Interviewer: The target is the Rho termination factor N-terminal domain-containing protein from Clostridium: MIKLENMNVQKIVSTEEQAEKLVSLGFKIVEEKTENNDVENFNQEELMNMTMDQLKNICKDNNLEGYSKLGKDELINFIISNFRK

The starting antibody Fv, numbered sequentially along each chain, is: VH: DVQLQESGPSLVKPSQTLSLTCSVTGDSVSRGIWSWIRKFPGNRLEYMGYVSRRLKPEYNPSLKSRISITRDTSKNQYYLDLNSVTTEDTATYYCANLYNGYWGQGTLVTVSA VL: DIVLTQSPATLSVTPGNSVSLSCRASQSIEDHLHWYQQKSHESPRLLIKYVSKLESGIPSRFRGRGRGTRFRLSINSVETEDFGMYFCQQDYVTIQTFGGGTKLEIK

The two are predicted to dock like this:
């Protein structure tokens, strides 16, 4: 099975011909990964809608460290960088 | 233009469930945080809770086991269910996206025998 | 619970004069304090986010200041359209709260 992504859209195909078709559309081949169900691709707008509690709970629930003293903007960037795949 | 519109009954009897719908146009309930707020007689505003895609709903502890907020992305709507109402639940109910400052027009719900 | 206490409860002012409204939080909310206006029979209108950031379309006569537990909304040269209720709101924690409001009325 071959996994491909474009930006943060992921697809899985079973043949190299299918993968090459997706590459021609701008997809890139990635390692063997399932959809990012435990590590989600958050966008900045979604996170900006959240409270500080909500943002810190995302970090806590995912066992991240080093976030407790960050302001909102820094915390959002921290989350995005840790969940971008 | 984003518009939020509350709909539902204006009169509910004590012990019944108050059910309201917020219809959203111009934005998708599949993203963002969508809240219910109520304004009591005397102008006190109370945040009730929210629904979103990314987070479990969270509710004001004062409403705890009585409240449920859900959504239906195919209809671009979200809902308030408030169980076991009393006259103290008489208020104007608003749906809102507080981050963006979007509010519905509000609907007055009276709880009376 | 973070309690927001607004003062005064009522301000009477002649148009053209300036006013200042206070909001105090029971604990620090940093800069997570927002201001709303609500006129009779209307929905709340967001004026200012994060203490001092004017929303689009809000006149520059509105200004906000503060941090931590003490916040103020100022209106320079009040116009007749400014009369109504003003609420502060915090979203520092998830269960948000609103102040009790200040009624701005014509003197």
């Amino acid at each position: 099975m071959i996994k491909l992504e474009n930006m943060n859209v992921q697809k899985i195909v079973s043949t190299e011909e299918q993968a090459e078709k997706l590459v021609s559309l701008g997809f890139k081949i990635v390692e063997e990964k399932t959809e990012n169900n435990d590590v989600e691709n958050f966008n900045q707008e979604e996170l900006m809608n959240m409270t500080m509690d909500q943002l810190k709970n995302i970090c806590k629930d995912n066992n991240l460290e080093g976030y407790s003293k960050l302001g909102k903007d820094e915390l959002i960037n921290f989350i995005i960088s840790n969940f971008r795949k | 233009d984003v518009q939020l519109q509350e709909s539902g009954p204006s009169l509910v009897k004590p012990s019944q469930t108050l059910s309201l719908t917020c219809s959203v146009t111009g934005d998708s309930v599949s993203r963002g945080i969508w809240s219910w707020i109520r304004k009591f007689p005397g102008n006190r505003l109370e945040y009730m809770g929210y629904v979103s895609r990314r987070l479990k709903p969270e509710y004001n502890p004062s409403l705890k086991s009585r409240i449920s907020i859900t959504r239906d992305t195919s209809k671009n709507q979200y809902y308030l269910d408030l169980n076991s109402v009393t006259t103290e639940d008489t208020a104007t109910y608003y749906c809102a996206n507080l981050y963006n400052g979007y509010w519905g027009q509000g609907t007055l719900v009276t709880v009376s025998a | 619970d973070i309690v927001l206490t607004q003062s005064p409860a009522t301000l009477s002012v002649t148009p053209g004069n300036s006013v200042s409204l206070s909001c105090r939080a029971s604990q620090s909310i940093e800069d997570h304090l927002h201001w709303y206006q609500q006129k009779s029979h209307e929905s709340p209108r967001l004026l200012i986010k994060y203490v001092s950031k004017l929303e689009s379309g809000i006149p520059s006569r509105f200004r906000g200041r503060g941090r931590g537990t003490r916040f103020r909304l100022s209106i320079n040269s009040v116009e007749t359209e400014d009369f109504g209720m003003y609420f502060c709101q915090q979203d520092y924690v998830t269960i948000q709260t609103f102040g009790g409001g200040t009624k701005l009325e014509i003197k």

Designer: Every structure and binding outcome here comes from computation rather than measurement.

Interviewer: How would you characterise the binding outcome of VL D91E?

Designer: Predicted binding is essentially unchanged. VL Asp91 only grazes target Thr51 and Met52, while the longer glutamate forms a salt bridge with target Lys72. The pose shifts too, and the new charge pair brings no net benefit, so the parent sequence stays.

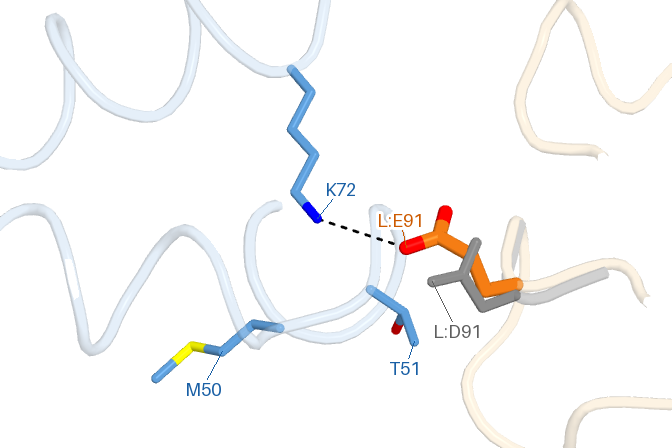
VL D91E near target Met50, Thr51 and Lys72, with the old side chain gray, the new one orange and target residues blue. These views use one predicted model apiece and draw its polar contacts as dashes; some don't hold up in repeat predictions, and the text doesn't count them.

Interviewer: Rank VH R54Y, E58T and N97H, made together, against the parent sequence.

Designer: The parent is predicted to bind more strongly. Its VH Arg54 hydrogen-bonds to the backbone of target Asn41, lies against Phe42 and forms a salt bridge with Glu46, whereas VH Glu58 and Asn97 make only glancing contact. The mutant has no reliable pose, so I can't assign the loss to one mutation.

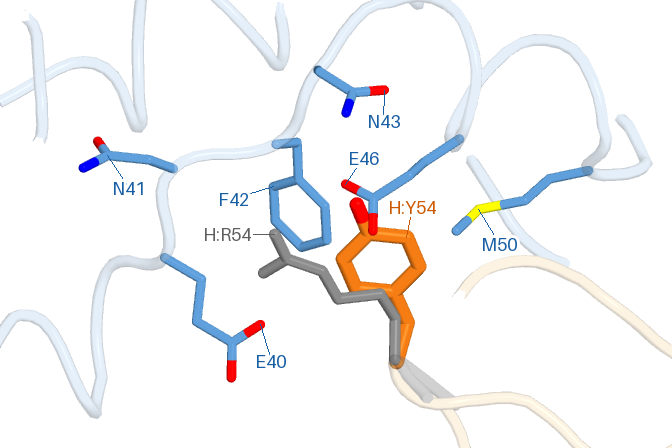
VH R54Y laid onto the parent's pose, near target Asn41, Phe42 and Glu46.

Interviewer: What's the likely effect of VH G32S, R53D and R54H?

Designer: Likely no real change in binding. Both arginines give up salt bridges to target Glu46, and VH Asp53 hardly reaches it. In a shifted pose, however, VH His54, Ser52 and the Arg31 backbone hydrogen-bond to that glutamate, and VH Ser32 bonds to target Glu45. These may offset the lost charge pairs. The parent stays.

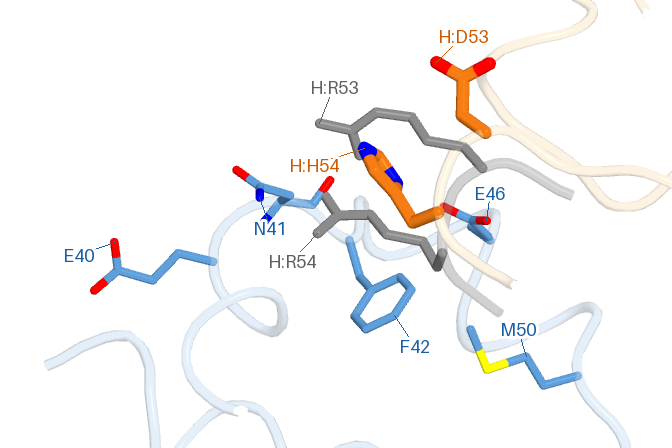
VH R54H and R53D near target Glu40, Phe42 and Glu46.

Interviewer: Does VH G32L with VL Y92T retain, exceed or fall short of the parent's binding?

Designer: It exceeds it in the prediction. VH Leu32 rests against target Asn49, which glycine scarcely reached, and VH Asn97 gains a hydrogen bond to the same residue. Covering Asn49 plausibly outweighs the losses: VL Thr92 lacks tyrosine's packing against target Met52, and VL Thr94 drops its backbone bond to target Asp53. This becomes the parent sequence.

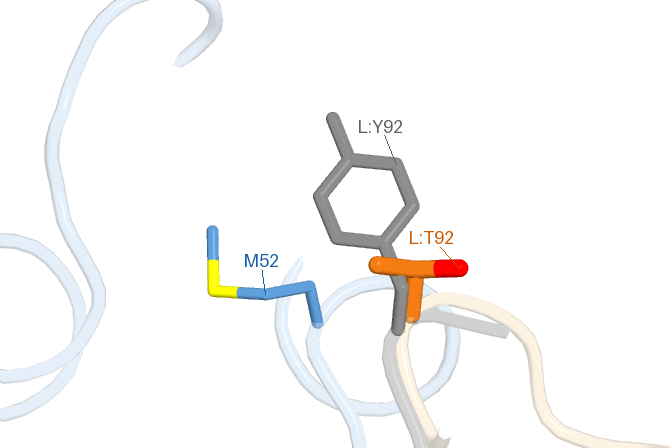
VL Y92T beside target Met52.

Interviewer: How would you characterise VH N97H?

Designer: Predicted binding is impaired. Histidine keeps the hydrogen bond to target Asn49 and adds packing, so the contacts don't explain the loss. The ring may simply fit less well than the small amide.

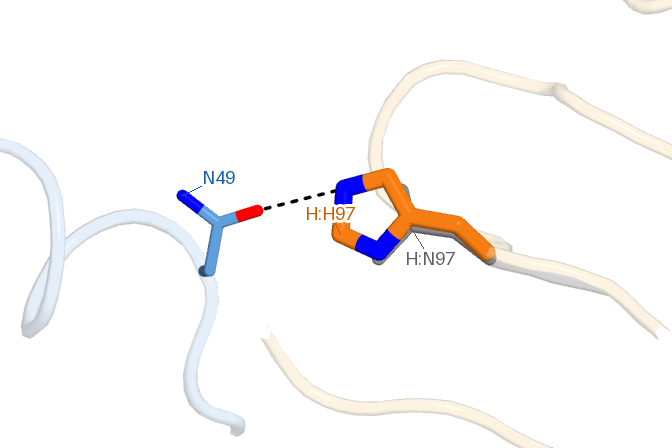
VH N97H beside target Asn49, with the old binder laid onto the new pose.

Interviewer: Which binds more strongly, the parent or a mutant with VH R31D, VH R54H and VL T92N?

Designer: The parent, by prediction. VH Arg31 pairs with target Glu45, whereas aspartate puts a negative charge beside target Glu46. VH His54 hydrogen-bonds to Glu46 but lacks arginine's salt bridge and its bond to target Asn41. The pose shifts, VH Leu32 leaves target Asn49, and VL position 92 remains marginal. Charge repulsion is a plausible contributor.

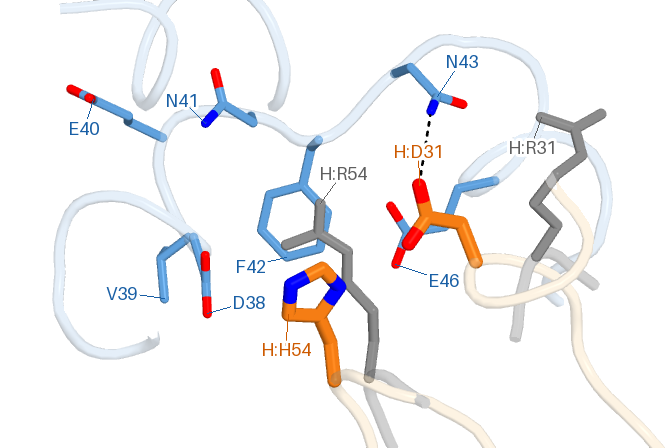
VH R54H and R31D near target Asn41, Phe42 and Glu46.

Interviewer: What's the likely effect of VH L32Q, R53N and Y99S?

Designer: Likely a large loss in binding, with no dependable pose. In the parent, VH Leu32 and Tyr99 both lie against target Asn49, Tyr99 also covers target Met48, and VH Arg53 now pairs with target Glu40. Swapping all three for neutral polar residues may remove too much support at once.

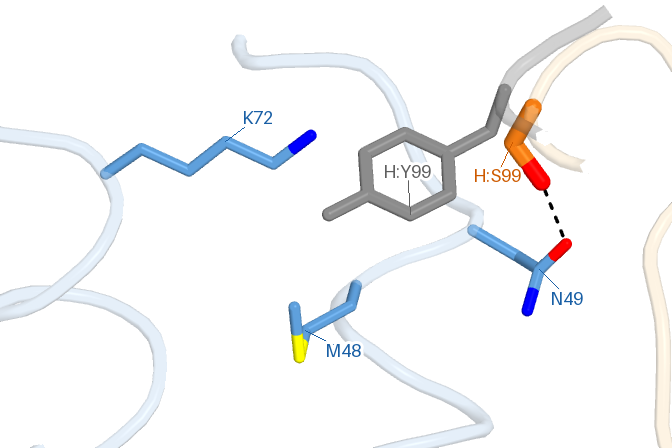
VH Y99S near target Met48, Asn49 and Lys72.

Interviewer: Does VL T92Y retain, exceed or fall short of the parent's binding?

Designer: It retains it in the model. Like threonine, the restored tyrosine only brushes target Met52 and Asp53, and VH Ile33 loses its packing against target Met50. Since this reversal matters so little, VH G32L probably supplied the earlier gain. The parent keeps VL Thr92.

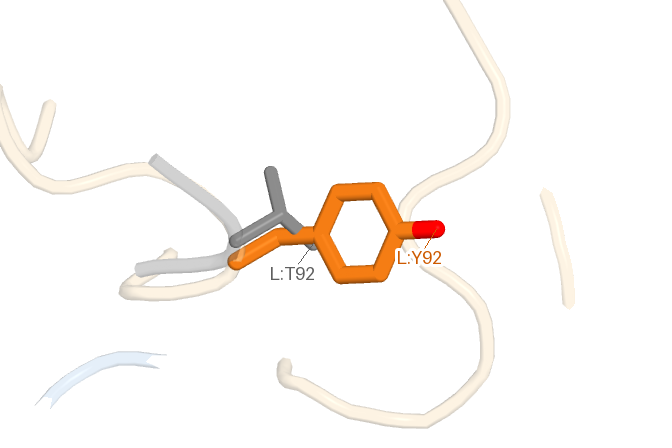
VL T92Y, with no target residue close enough to be drawn.

Interviewer: How would you characterise VH R54M?

Designer: Computed binding is impaired. Methionine nestles against target Phe42, Glu46, Leu47 and Met50 and makes a backbone hydrogen bond with Glu46, but the salt bridge and the bond to target Asn41 disappear. VL Tyr50 also loses its bond to target Lys72. Extra hydrophobic contact apparently can't replace a polar side chain here.

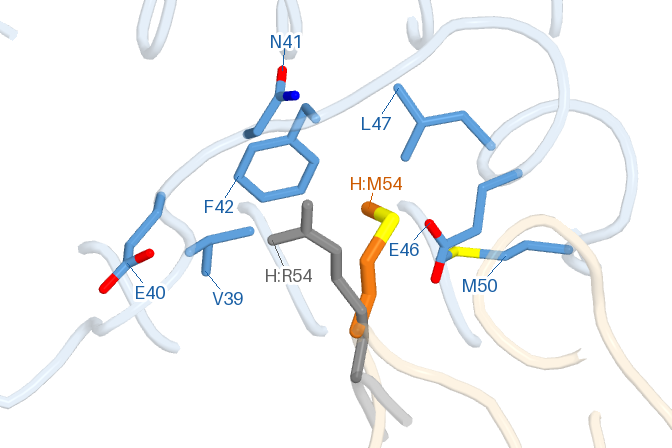
VH R54M among target Asn41, Phe42, Glu46, Leu47 and Met50.

Interviewer: Rank VH R53L, VH R54E and VL Y50N against the parent.

Designer: The parent is predicted to bind far more strongly, and the mutant can't be placed with confidence. It removes the arginines that pair with target Glu40 and Glu46, and the tyrosine that bonds to target Lys72. A glutamate facing that acidic patch would probably be repelled as well.

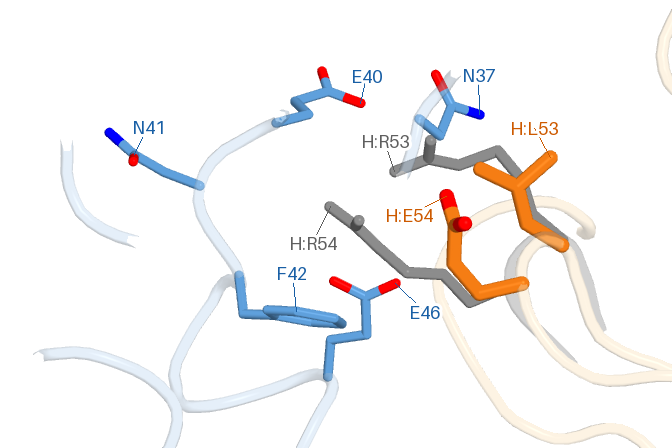
VH R54E and R53L laid onto the parent's pose, near target Glu40, Asn41 and Glu46.

Interviewer: What's the likely effect of VH Y99A, VH N100K and VL V93T?

Designer: Likely a gain in binding. VH Asn100 hardly touches the target, but lysine lies along target Glu45 and forms a salt bridge. VH Ala99 gives up target Met48 while keeping Asn49, and VL Thr93 loosens its contact with target Asp53. New backbone hydrogen bonds link VH Ile33 to target Asn49 and VL Thr92 to target Met52. Added charge and a closer fit could both contribute. All three mutations enter the parent sequence.

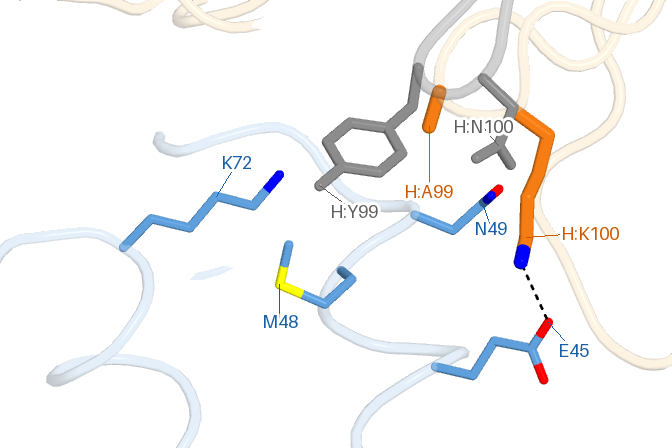
VH Y99A and N100K near target Glu45, Met48 and Asn49.

Interviewer: Does VH N97K retain, exceed or fall short of that parent's binding?

Designer: It is predicted to fall far short, and no trustworthy pose emerges. VH Asn97 hydrogen-bonds to target Asn49, and both histidine and lysine do worse there, which suggests limited room for a larger side chain.

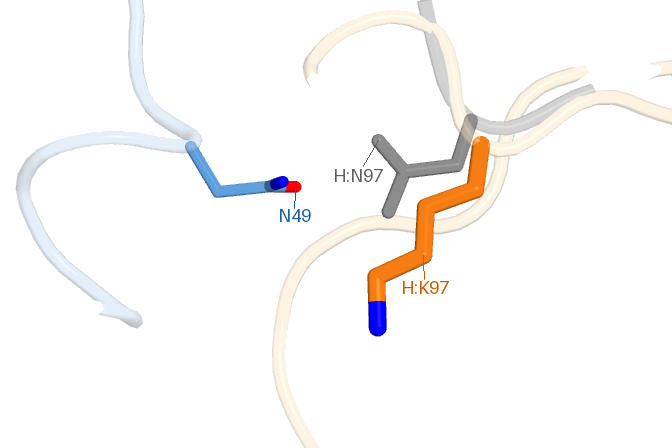
VH N97K laid onto the parent's pose, beside target Asn49.

Interviewer: How would you characterise VH L32T with VL Y50R?

Designer: Modelled binding is impaired. VH Thr32 still touches target Glu45 and Asn49 as leucine does, though VH Lys100 no longer packs against Glu45. VL Arg50 loses tyrosine's hydrogen bond to target Lys72 and finds no stable partner, perhaps because both are positively charged.

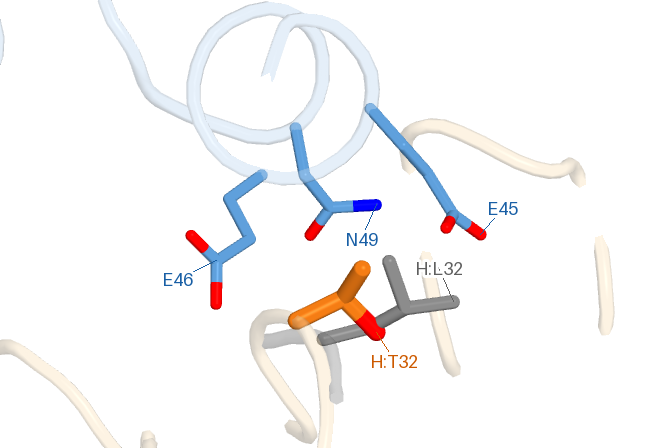
VH L32T near target Glu45, Glu46 and Asn49, with the old binder laid onto the new pose.

Interviewer: Which binds more strongly, the parent or a mutant with VH L32I, R54Q and L55F?

Designer: The parent is expected to, by a wide margin. Glutamine removes the charge that pairs with target Glu46. The other mutations reshape two packed leucines, VH Leu32 against target Glu45 and Asn49, and VH Leu55 against target Met50, Gln54 and Ile58. The mutant's pose is too uncertain to show which matters most.

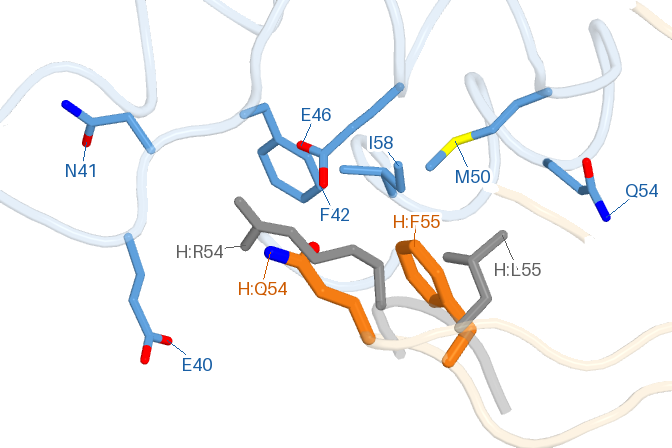
VH R54Q and L55F laid onto the parent's pose, near target Glu46, Met50, Gln54 and Ile58.

Interviewer: What's the likely effect of VH R31K, VH A99I and VL Y50F?

Designer: Likely a loss in binding. VH Lys31 keeps the salt bridge to target Glu45, and VH Ile99 extends its packing from target Asn49 to Met50. But VL Phe50 lacks the hydroxyl that bonds to target Lys72, and VH Asp27 comes close to the like-charged Glu45. Either could account for the decline.

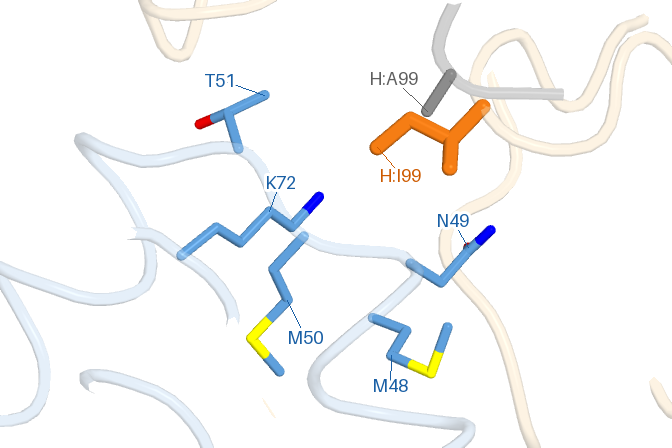
VH A99I near target Met48, Asn49 and Met50.

Interviewer: Does VL T92Y retain, exceed or fall short of the current parent's binding?

Designer: It exceeds it in the prediction. VL position 92 now makes backbone hydrogen bonds with target Met52 and Asp53. Tyrosine keeps them, lays its ring against Met52 and hydrogen-bonds to target Lys56. The same mutation was neutral before, so the intervening changes seem to have brought the loop within reach. This becomes the parent sequence.

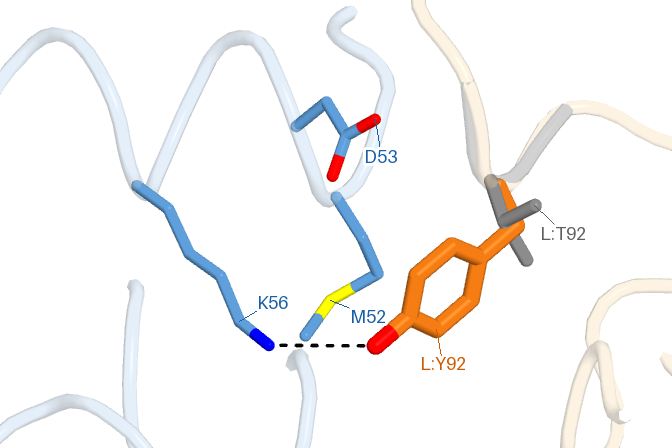
VL T92Y near target Met52, Asp53 and Lys56.

Interviewer: How would you characterise VH L32F with L55R?

Designer: Predicted binding is impaired. VH Phe32 adds target Glu46 to leucine's contacts, but neighbouring VH Ile33 stops packing against target Asn49. VH Arg55 leaves target Met50 and only skims Gln54 and Ile58, probably because a charged side chain suits that largely hydrophobic patch poorly.

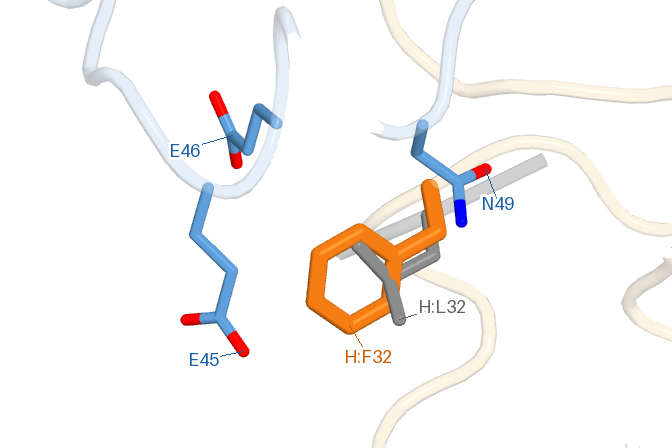
VH L32F near target Glu45, Glu46 and Asn49, with the old binder laid onto the new pose.

Interviewer: Which design is best overall?

Designer: The one carrying VH G32L, Y99A and N100K and VL V93T, with VL Tyr92 restored. It is predicted to bind far better than the start, with moderate confidence in the modelled interface. Its sequence is: VH: DVQLQESGPSLVKPSQTLSLTCSVTGDSVSRLIWSWIRKFPGNRLEYMGYVSRRLKPEYNPSLKSRISITRDTSKNQYYLDLNSVTTEDTATYYCANLAKGYWGQGTLVTVSA VL: DIVLTQSPATLSVTPGNSVSLSCRASQSIEDHLHWYQQKSHESPRLLIKYVSKLESGIPSRFRGRGRGTRFRLSINSVETEDFGMYFCQQDYTTIQTFGGGTKLEIK

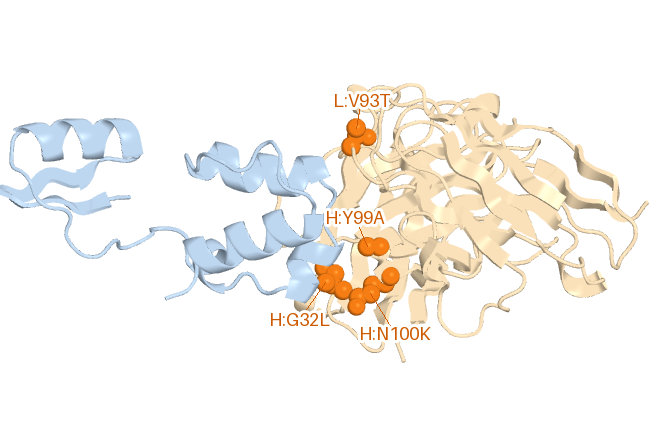
The final complex, with the target pale blue, the binder pale orange and side chains that differ from the start as orange spheres.

Interviewer: What does this target want from a binder?

Designer: The predictions favor positive charge facing target Glu45 and Glu46, supplied by VH Arg31, Lys100 and Arg54, the last also bonding to target Asn41. They favor close packing around target Asn49 from VH Leu32, Ile33 and Ala99, with a compact asparagine at VH 97 for the hydrogen bond. VH Leu55 suits the patch at target Met50 and Ile58. On the other side, VL Tyr50 and Tyr92 offer rings for target Met48 and Met52 and hydrogen bonds for Lys72 and Lys56.

They disfavor larger residues at VH 97 and methionine at VH 54. Less certainly, since these changes only come in combination, they argue against acids at VH 31 or 54, charge at VH 55 and losing the hydroxyl at VL 50.